Scientist: A threonine on one of the target's loops sits ringed by residues from both chains of our antibody Fv. The target is a CSD domain-containing protein from Sphingobacteriaceae.

Its sequence is: MEAKEMGTIDYYNETEGFGKIRSDIGEEVLFYQSGPINGFNPRRGLKVSFELHQTLSIAVNVLILEPKD

The starting design is: VH: QVQLVQSGGEVKKPGASVKVSCKASGYISTLDVFSWVRQAPGQGLEWMGWINVRNGNTNYEQKFQGRVTMTTDTSTGTAYMELRSLTSDDTAVYYCARRYFEDLDDDEPEFPEVWGQGTTVTVSS VL: DIQLTQSPDSLAVSLGERATINCKSSQSSIDSAIGVDLLAWYQQKPGQPPKLLIYWASNRYSGVPDRFSGSGSGTDFTLTISSLQAEDVAVYYCQQEHNFVWTFGGGTKVDIK

Here is the predicted structure of the unmutated complex.
């Protein structure tokens, strides 16, 4: 089981279906997504959890953490 | 602009070990994955394994399990592959390959992949 | 264990003509986490390391001429050189990642007829 990491969406290109997550440890990681993640449209500033693909080093299984009210 | 420079060629006797280095032109990222691939004279490419820099996880091809160790040294930007108990069947050119993320200006990111120049290891009695 | 079979073993093509190389896998190349085929094509010339041409079955790597194209999905893949040039004489390898294991095809030597 891959460890979950935390970060914030730093960039999202809706047309091309990819974005960038700034991990809490400071690294920028790519992710690929067309459309909503767990009911939320990806956008800059959203908090996420994710796992790193072991050989591609891209974020997979991305979940948007619900913002506080 | 990123280059991988491997250590020089080596001649070894059967039963010895070899440790090949692969130095990146900058420092390595925790997002880097280094693969090692060898090619015997006149033969095709043979994957040996990879190492994930972030967590140190390795995955070795079954035929090398127990004989190979892959490591990284982030302070020097260097990946290493050590192959033990050498036989003449291990005579080959050994390549390292690095996958890394590069900050690009365009809207279509790529997964850059860079290969070292190769290290010739000759195992002869 | 993945079997990755390239065909043909060698190919001679006249300058300017189409070269076609096939790659067949015993297991689907689709990665379940990201939904893409982890199938790549490499070019290798004597004395040089392999050069990445195509990744994820059909994506042309930066700087690769557009006469190179990759197609296919699942288990059957093709590299096409639409108009062979002199500098395209090389050995071509397909490569698959499946369950984090790399497998290379046996290679296809492409020559000018």
């Amino acid at each position: 089981m891959e460890a979950k990491e935390m970060g914030t969406i730093d960039y999202y290109n809706e047309t091309e279906g990819f974005g960038k997550i700034r991990s809490d440890i400071g690294e920028e990681v790519l992710f690929y997504q067309s459309g909503p993640i767990n009911g939320f449209n990806p956008r800059r500033g959203l908090k996420v959890s994710f796992e790193l693909h072991q050989t591609l080093s891209i974020a997979v299984n991305v979940l948007i953490l619900e913002p506080k009210d | 602009q990123v280059q991988l420079v491997q250590s020089g060629g080596e001649v070894k006797k059967p039963g010895a070990s070899v440790k090949v280095s692969c130095k990146a032109s900058g420092y390595i990222s925790t997002l880097d994955v280094f693969s090692w691939v060898r090619q015997a004279p006149g033969q095709g490419l043979e994957w040996m394994g990879w190492i994930n820099v972030r967590n140190g996880n390795t995955n070795y091809e079954q035929k090398f399990q127990g004989r190979v160790t892959m490591t990284t040294d982030t302070s020097t930007g260097t990946a290493y592959m050590e192959l033990r108990s050498l036989t003449s069947d291990d005579t080959a050119v050994y390549y390292c390959a690095r996958r890394y993320f590069e900050d690009l200006d365009d809207d279509e990111p790529e997964f850059p992949e860079v290969w070292g120049q190769g290290t010739t290891v000759t195992v002869s009695s | 264990d993945i079997q990755l079979t390239q065909s043909p073993d060698s190919l001679a093509v006249s300058l300017g003509e189409r070269a076609t190389i096939n790659c067949k896998s015993s297991q689907s190349s689709i990665d379940s986490a990201i939904g893409v085929d982890l199938l790549a094509w490499y070019q290798q010339k004597p004395g040089q390391p392999p050069k990445l041409l195509i990744y994820w079955a059909s994506n042309r790597y930066s700087g690769v001429p557009d006469r190179f194209s990759g197609s296919g999905s699942g288990t059957d893949f093709t590299l096409t050189i639409s108009s062979l040039q002199a500098e395209d004489v090389a050995v071509y390898y397909c490569q698959q990642e499946h369950n984090f294991v790399w497998t290379f095809g046996g290679g296809t030597k492409v020559d000018i007829k």

Colleague: That threonine is Thr55, numbering sequentially along each chain. I'll mark antibody residues heavy or light; unmarked ones are the target's. Every structure and binding outcome here is computed, and none is measured.

Scientist: What about light aspartate 31 to glutamate? The aspartate hydrogen-bonds to His53.

Colleague: That candidate is predicted to bind better and becomes the current lead. Glutamate keeps the bond and also packs against His53, probably thanks to its extra methylene.

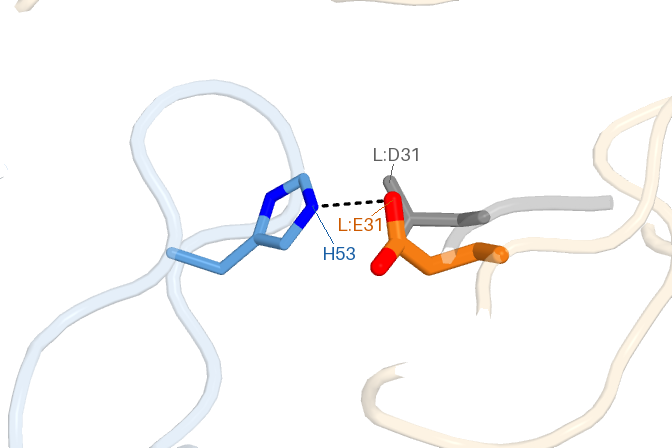
Light aspartate 31 to glutamate beside His53, with the old side chain gray, the new one orange and target residues blue. These views use one predicted model apiece and draw its polar contacts as dashes; a bond that most other predictions lack is treated as absent in the text.

Scientist: Suppose we add heavy proline 112 to isoleucine, light alanine 33 to leucine and light phenylalanine 100 to tyrosine. The proline has no lasting contact, the alanine touches Val60, and the phenylalanine lies against His53, Gln54 and Thr55.

Colleague: Predicted binding is better, so all three carry forward. Light Tyr100 additionally reaches Met1, light Leu33 stays on Val60, and heavy Ile112 remains uninvolved. Heavy Phe101 picks up Ile58 as heavy Phe111 loses its packing. No single mutation can take the credit.

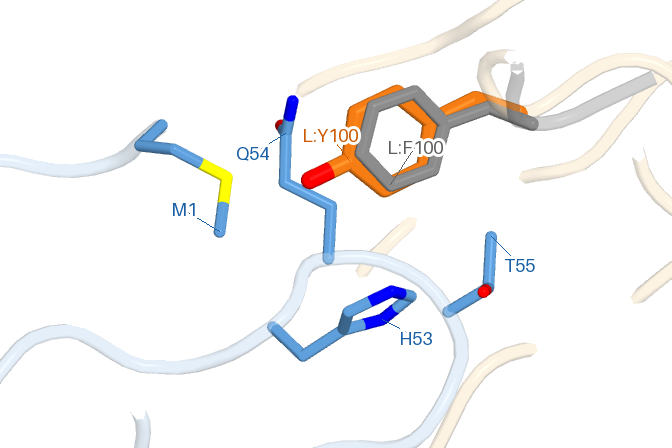
Light phenylalanine 100 to tyrosine, with Met1, His53, Gln54 and Thr55.

Scientist: Heavy Glu108 sits near the like-charged Glu16. What does heavy glutamate 108 to arginine do?

Colleague: Predicted binding is essentially unchanged, and the current lead stays. Arginine only grazes Phe18 and forms no salt bridge, suggesting that the repulsion costs little.

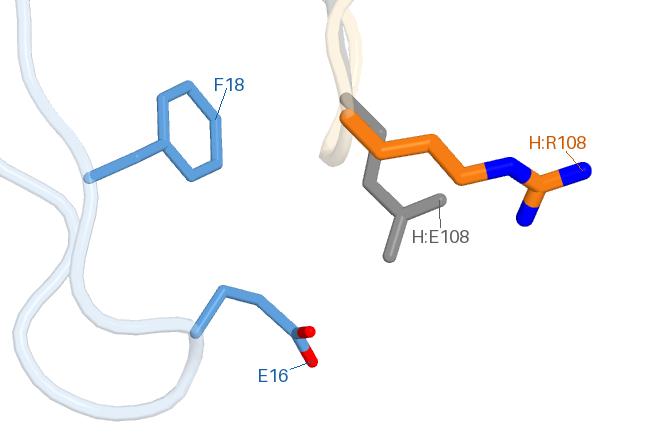
Heavy glutamate 108 to arginine, with Glu16 and Phe18.

Scientist: Take heavy phenylalanine 101 to asparagine, aspartate 105 to asparagine and aspartate 106 to serine. The ring rests on Leu30 and Ile58, heavy Asp105 brushes Lys20, and heavy Asp106's backbone bonds to Tyr11.

Colleague: This one is predicted to bind worse. Heavy Asn101 keeps only Leu30, and although the loop makes new backbone bonds to Lys20, heavy Asp103 loses its salt bridge there. Reduced hydrophobic cover and lost charge pairing may both contribute.

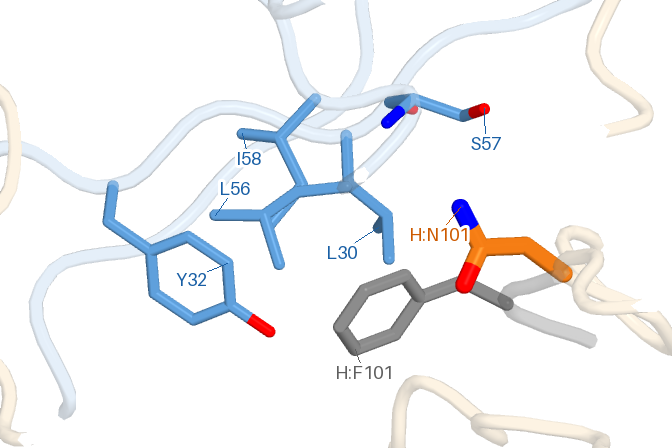
Heavy phenylalanine 101 to asparagine, with Leu30, Tyr32, Leu56, Ser57 and Ile58.

Scientist: And heavy leucine 31 to tyrosine with light tyrosine 100 to leucine? The leucine touches Glu27, Val29, Leu52 and Ser57; the tyrosine covers Met1 and His53 through Thr55.

Colleague: The pair is predicted to bind far worse. Heavy Tyr31 gains hydrogen bonds to Glu5 and Ser23, but heavy Arg54 loses Ile25 and Gly26, and light Leu100 merely skims Gln54 and Thr55. Crowding and the missing light-chain ring are both plausible causes.

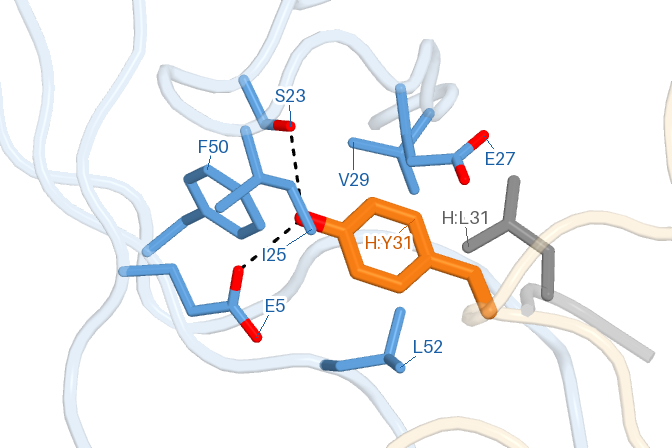
Heavy leucine 31 to tyrosine, with Glu5, Ser23, Glu27, Val29 and Leu52.

Scientist: Consider heavy arginine 54 to tyrosine, asparagine 55 to serine and glutamate 108 to arginine. Heavy Arg54 pairs with Glu5, packs against Ile25 and Leu52, and bonds to Gly26's backbone. The asparagine grazes Gln54, and the glutamate neighbours Glu16.

Colleague: The prediction is worse binding. Heavy Tyr54 keeps the packing and hydrogen-bonds to Glu5, while the other new residues hardly engage. The lost salt bridge and Gly26 bond are likely costs, though heavy Ser29 also releases Glu27.

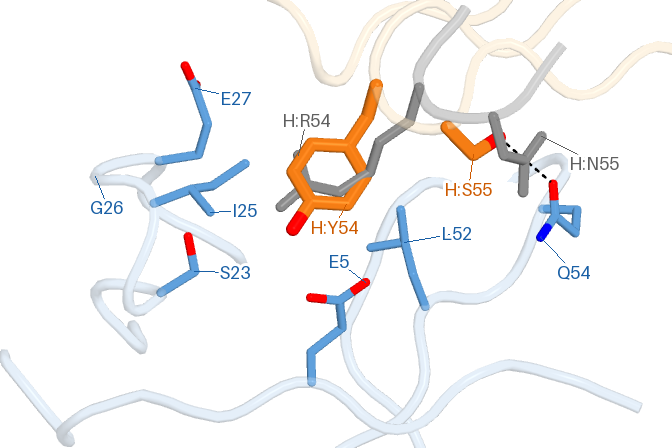
Heavy arginine 54 to tyrosine and asparagine 55 to serine, with Glu5, Ile25, Gly26, Leu52 and Gln54.

Scientist: How about light glutamate 97 to threonine with light tyrosine 100 to histidine? The glutamate packs against and hydrogen-bonds to Thr55, which the tyrosine also covers.

Colleague: They are predicted to bind far worse, with no reliable placement on the target. Shrinking both side chains may leave Thr55 poorly held, but there are no dependable contacts to check.

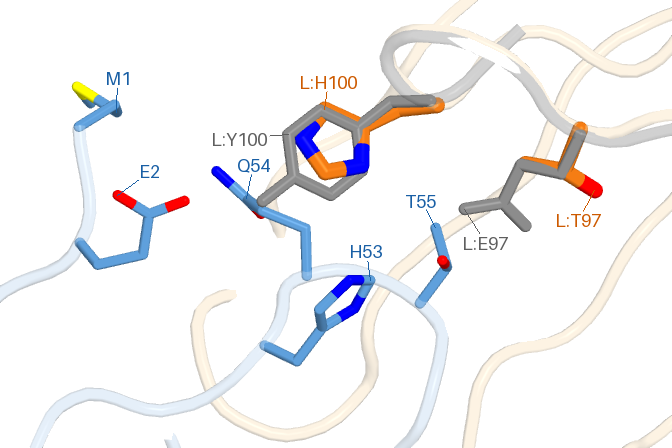
Light glutamate 97 to threonine and tyrosine 100 to histidine, with His53, Gln54 and Thr55.

Scientist: What if the only mutation is light tyrosine 100 to isoleucine, replacing the ring over Met1, His53, Gln54 and Thr55?

Colleague: That alone is predicted to bind far worse. Isoleucine retains only Thr55, and heavy Asn57 loses its bond to Gln54. This stretch seems to need a broad, flat ring that a branched side chain cannot imitate.

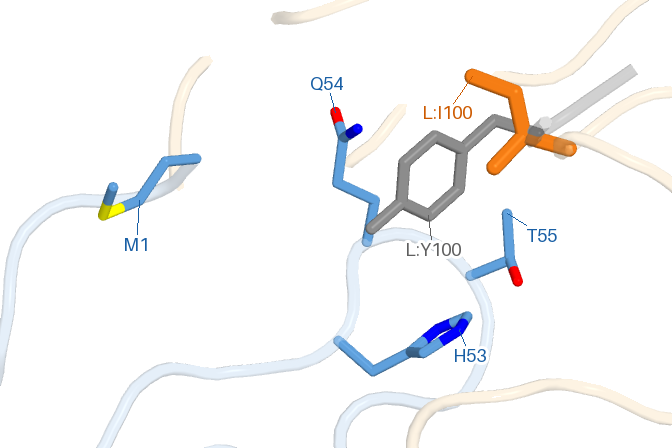
Light tyrosine 100 to isoleucine, with Met1, His53, Gln54 and Thr55.

Scientist: Now heavy serine 29 to glycine with light glutamate 97 to threonine. They hydrogen-bond to Glu27 and Thr55, respectively.

Colleague: Predicted binding is far worse, and the complex has no trustworthy arrangement. Both candidates with light Thr97 behave this way, hinting that glutamate's reach or charge matters, though that mutation never appears alone.

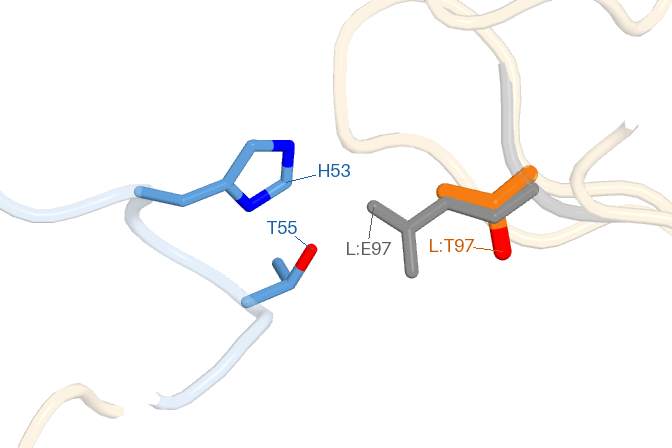
Light glutamate 97 to threonine, with His53 and Thr55.

Scientist: Try heavy asparagine 52 to arginine, arginine 54 to valine and phenylalanine 101 to leucine. The asparagine bonds to Gln54's backbone, the arginine pairs with Glu5, and the ring covers Leu30 and Ile58.

Colleague: This candidate is predicted to bind far worse, with its position uncertain. Polar anchors and hydrophobic packing are altered together, so the cause can't be assigned.

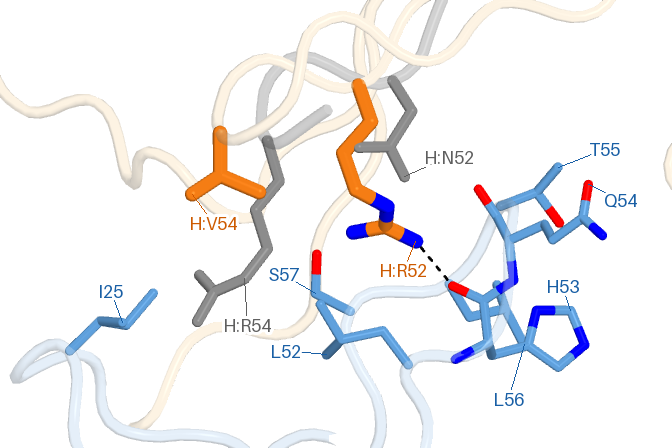
Heavy asparagine 52 to arginine and arginine 54 to valine, with Ile25, Leu52, Gln54 and Ser57.

Scientist: What of heavy valine 33 to tyrosine, heavy arginine 54 to leucine and light tyrosine 100 to leucine? The valine and tyrosine both touch Thr55, while the arginine pairs with Glu5.

Colleague: Far worse binding is predicted, without a convincing docked structure. A bulky heavy Tyr33 might crowd Thr55, but losing the light-chain ring or the salt bridge could suffice.

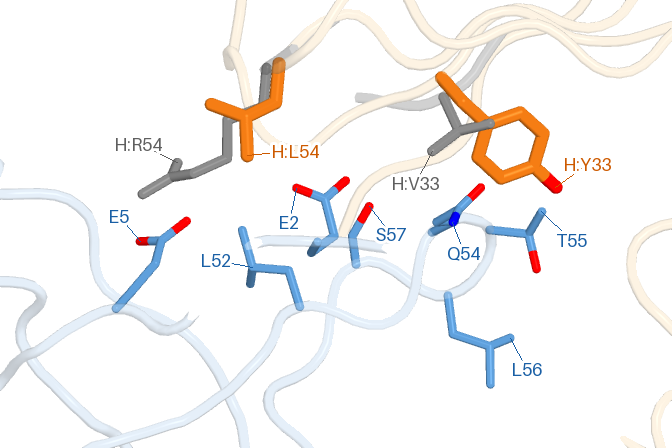
Heavy valine 33 to tyrosine and arginine 54 to leucine, with Glu5, Leu52 and Thr55.

Scientist: And heavy asparagine 55 to arginine with heavy proline 109 to glutamate? The asparagine skims Gln54; the proline sits against Phe18 and Leu30.

Colleague: They are predicted to bind worse. Yet heavy Arg55 gains a salt bridge to Glu2, and heavy Glu109 keeps the packing and bonds to Tyr32. The contacts don't explain it; perhaps burying a charge or losing proline's rigidity is costly.

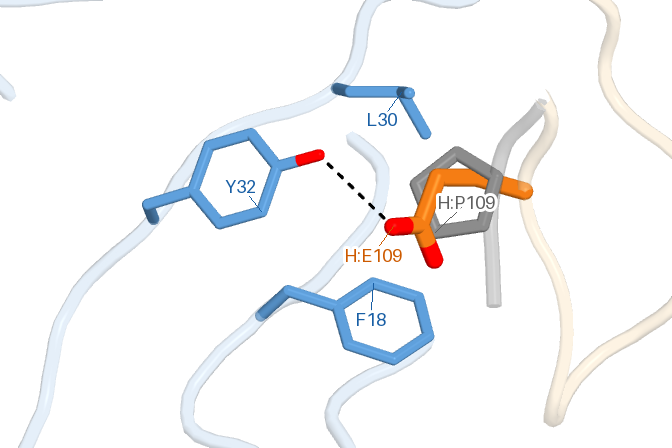
Heavy proline 109 to glutamate, with Phe18, Leu30 and Tyr32.

Scientist: Suppose we make heavy serine 29 to valine, threonine 30 to glycine and asparagine 52 to isoleucine. The hydroxyls bond to Glu27, and the asparagine to Gln54's backbone.

Colleague: That is predicted to bind far worse. All those hydrogen bonds vanish, as does heavy Asn57's to Gln54. Heavy Ile52 packs against Gln54 and heavy Arg54 pairs with Glu27, apparently too little compensation.

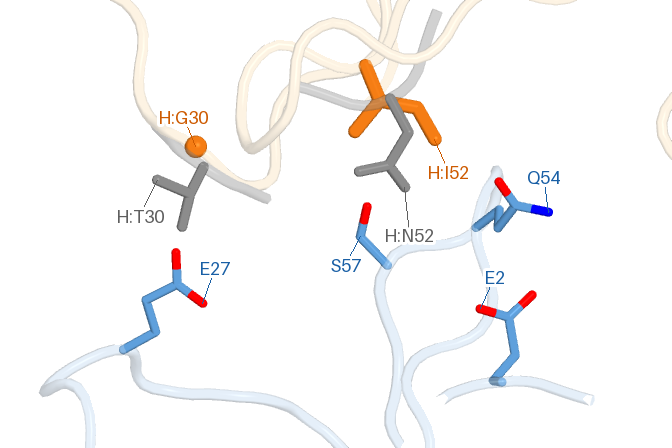
Heavy asparagine 52 to isoleucine and threonine 30 to glycine, with Glu27, Gln54 and Ser57.

Scientist: How does heavy threonine 30 to isoleucine fare with heavy arginine 54 to glycine? The threonine bonds to Glu27; the arginine touches Glu5, Ile25, Gly26 and Leu52.

Colleague: Binding is predicted to be worse. Heavy Ile30 only packs against Glu27, heavy Ser29 loses its bond there, and glycine holds nothing. This acidic patch probably misses its polar partners.

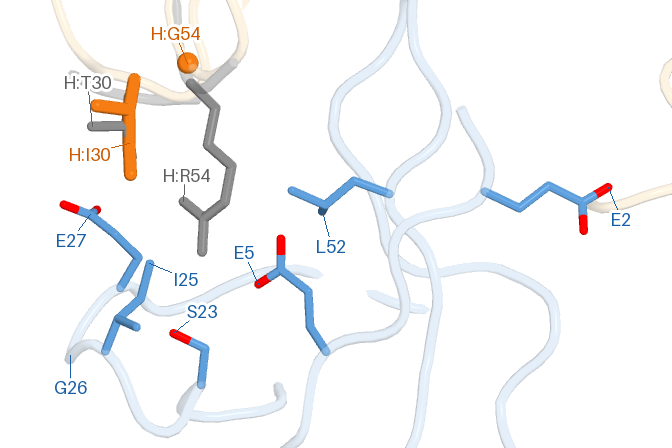
Heavy threonine 30 to isoleucine and arginine 54 to glycine, with Glu5, Ile25, Gly26, Glu27 and Leu52.

Scientist: Take heavy glutamate 108 to glutamine, light glutamate 31 to aspartate and light leucine 33 to alanine. They currently lie by Glu16, His53 and Val60, respectively.

Colleague: This candidate is predicted to bind worse. Heavy Gln108 packs against Phe18, light Ala33 still meets Val60, and light Asp31 bonds to His53 without packing. Undoing the earlier light-chain mutations may be responsible, consistent with glutamate's advantage beside His53.

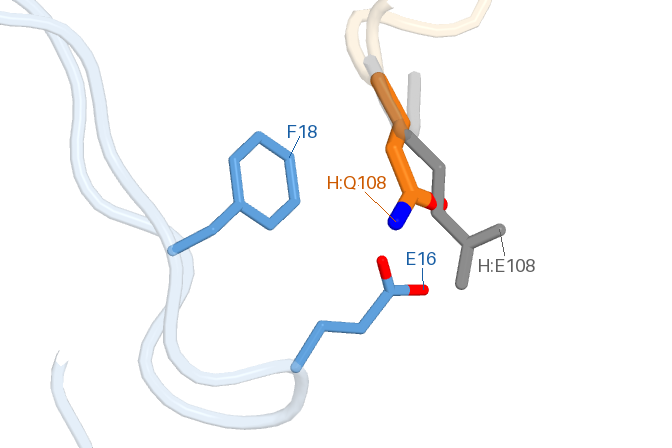
Heavy glutamate 108 to glutamine, with Glu16 and Phe18.

Scientist: What about heavy aspartate 32 to leucine with light tryptophan 102 to phenylalanine? Neither old residue consistently touches the target.

Colleague: The pair is predicted to bind better and becomes the current lead. Light Phe102 packs against Thr55, and heavy Leu32 brushes Ser57. Heavy Asn52 gains a bond to Ser57, and heavy Phe101 reaches Leu56. The target loop may seat more snugly, though either mutation could be responsible.

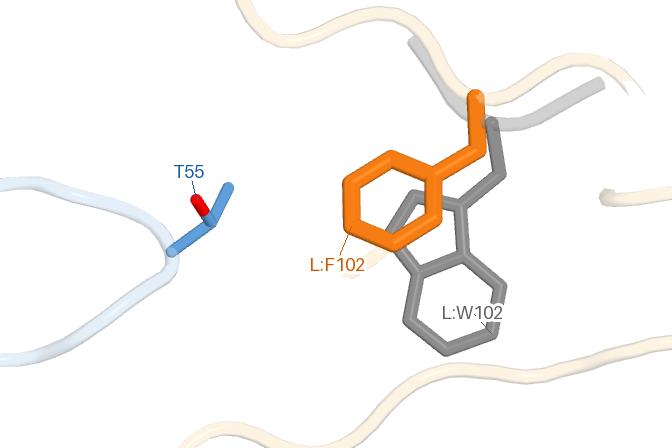
Light tryptophan 102 to phenylalanine, with Thr55.

Scientist: And heavy asparagine 55 to serine? The asparagine now just grazes Leu52.

Colleague: Predicted binding is about the same, so the current lead stands. Serine only brushes Ala3 and Gln54, suggesting a peripheral position.

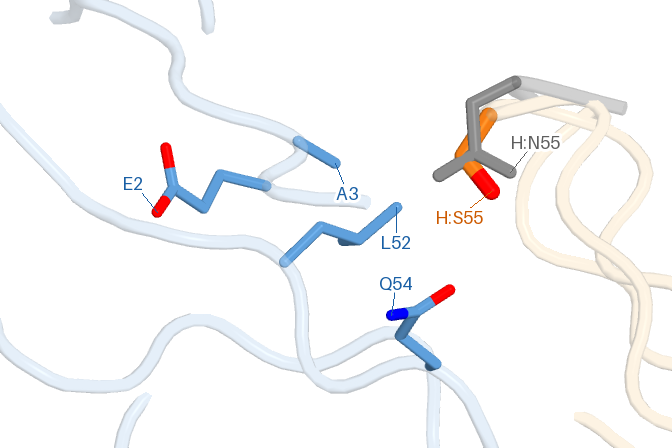
Heavy asparagine 55 to serine, with Ala3, Leu52 and Gln54.

Scientist: Which design is best overall?

Colleague: The one carrying heavy Leu32 and Ile112 with light Glu31, Leu33, Tyr100 and Phe102. It is predicted to bind far better than the start, with moderate confidence in the interface.

Its sequence is: VH: QVQLVQSGGEVKKPGASVKVSCKASGYISTLLVFSWVRQAPGQGLEWMGWINVRNGNTNYEQKFQGRVTMTTDTSTGTAYMELRSLTSDDTAVYYCARRYFEDLDDDEPEFIEVWGQGTTVTVSS VL: DIQLTQSPDSLAVSLGERATINCKSSQSSIESLIGVDLLAWYQQKPGQPPKLLIYWASNRYSGVPDRFSGSGSGTDFTLTISSLQAEDVAVYYCQQEHNYVFTFGGGTKVDIK

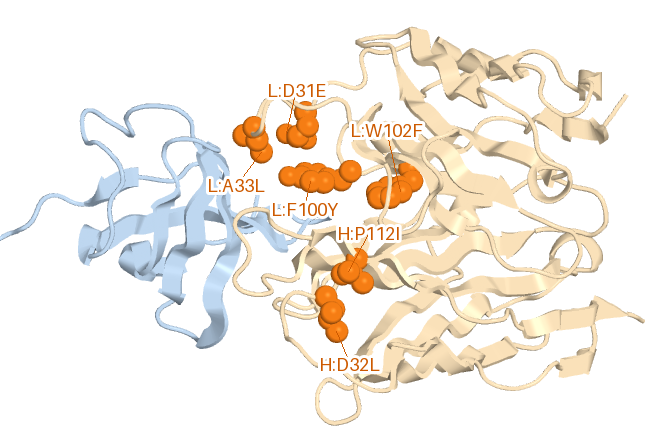
The final complex, with the target pale blue, the binder pale orange and side chains that differ from the start as orange spheres.

Scientist: So what does this target want?

Colleague: The predictions favor enclosing His53 through Thr55, with an aromatic ring at light 100 and glutamate at light 31, the best-isolated lessons. Combined mutations also support light Glu97 and Phe102 at Thr55, and heavy Asn52 bonding to Gln54 and Ser57.

Around that core, they favor hydroxyls at heavy 29 and 30 for Glu27, heavy Arg54 for Glu5, and hydrophobic heavy Leu31, Phe101 and Pro109 over Val29, Leu30, Ile58 and Phe18. Serine at heavy 55 or arginine at heavy 108 changes little. They argue against aliphatic replacements at light 100, stripping polar anchors, and putting polar side chains on the hydrophobic patch, even when new hydrogen bonds appear.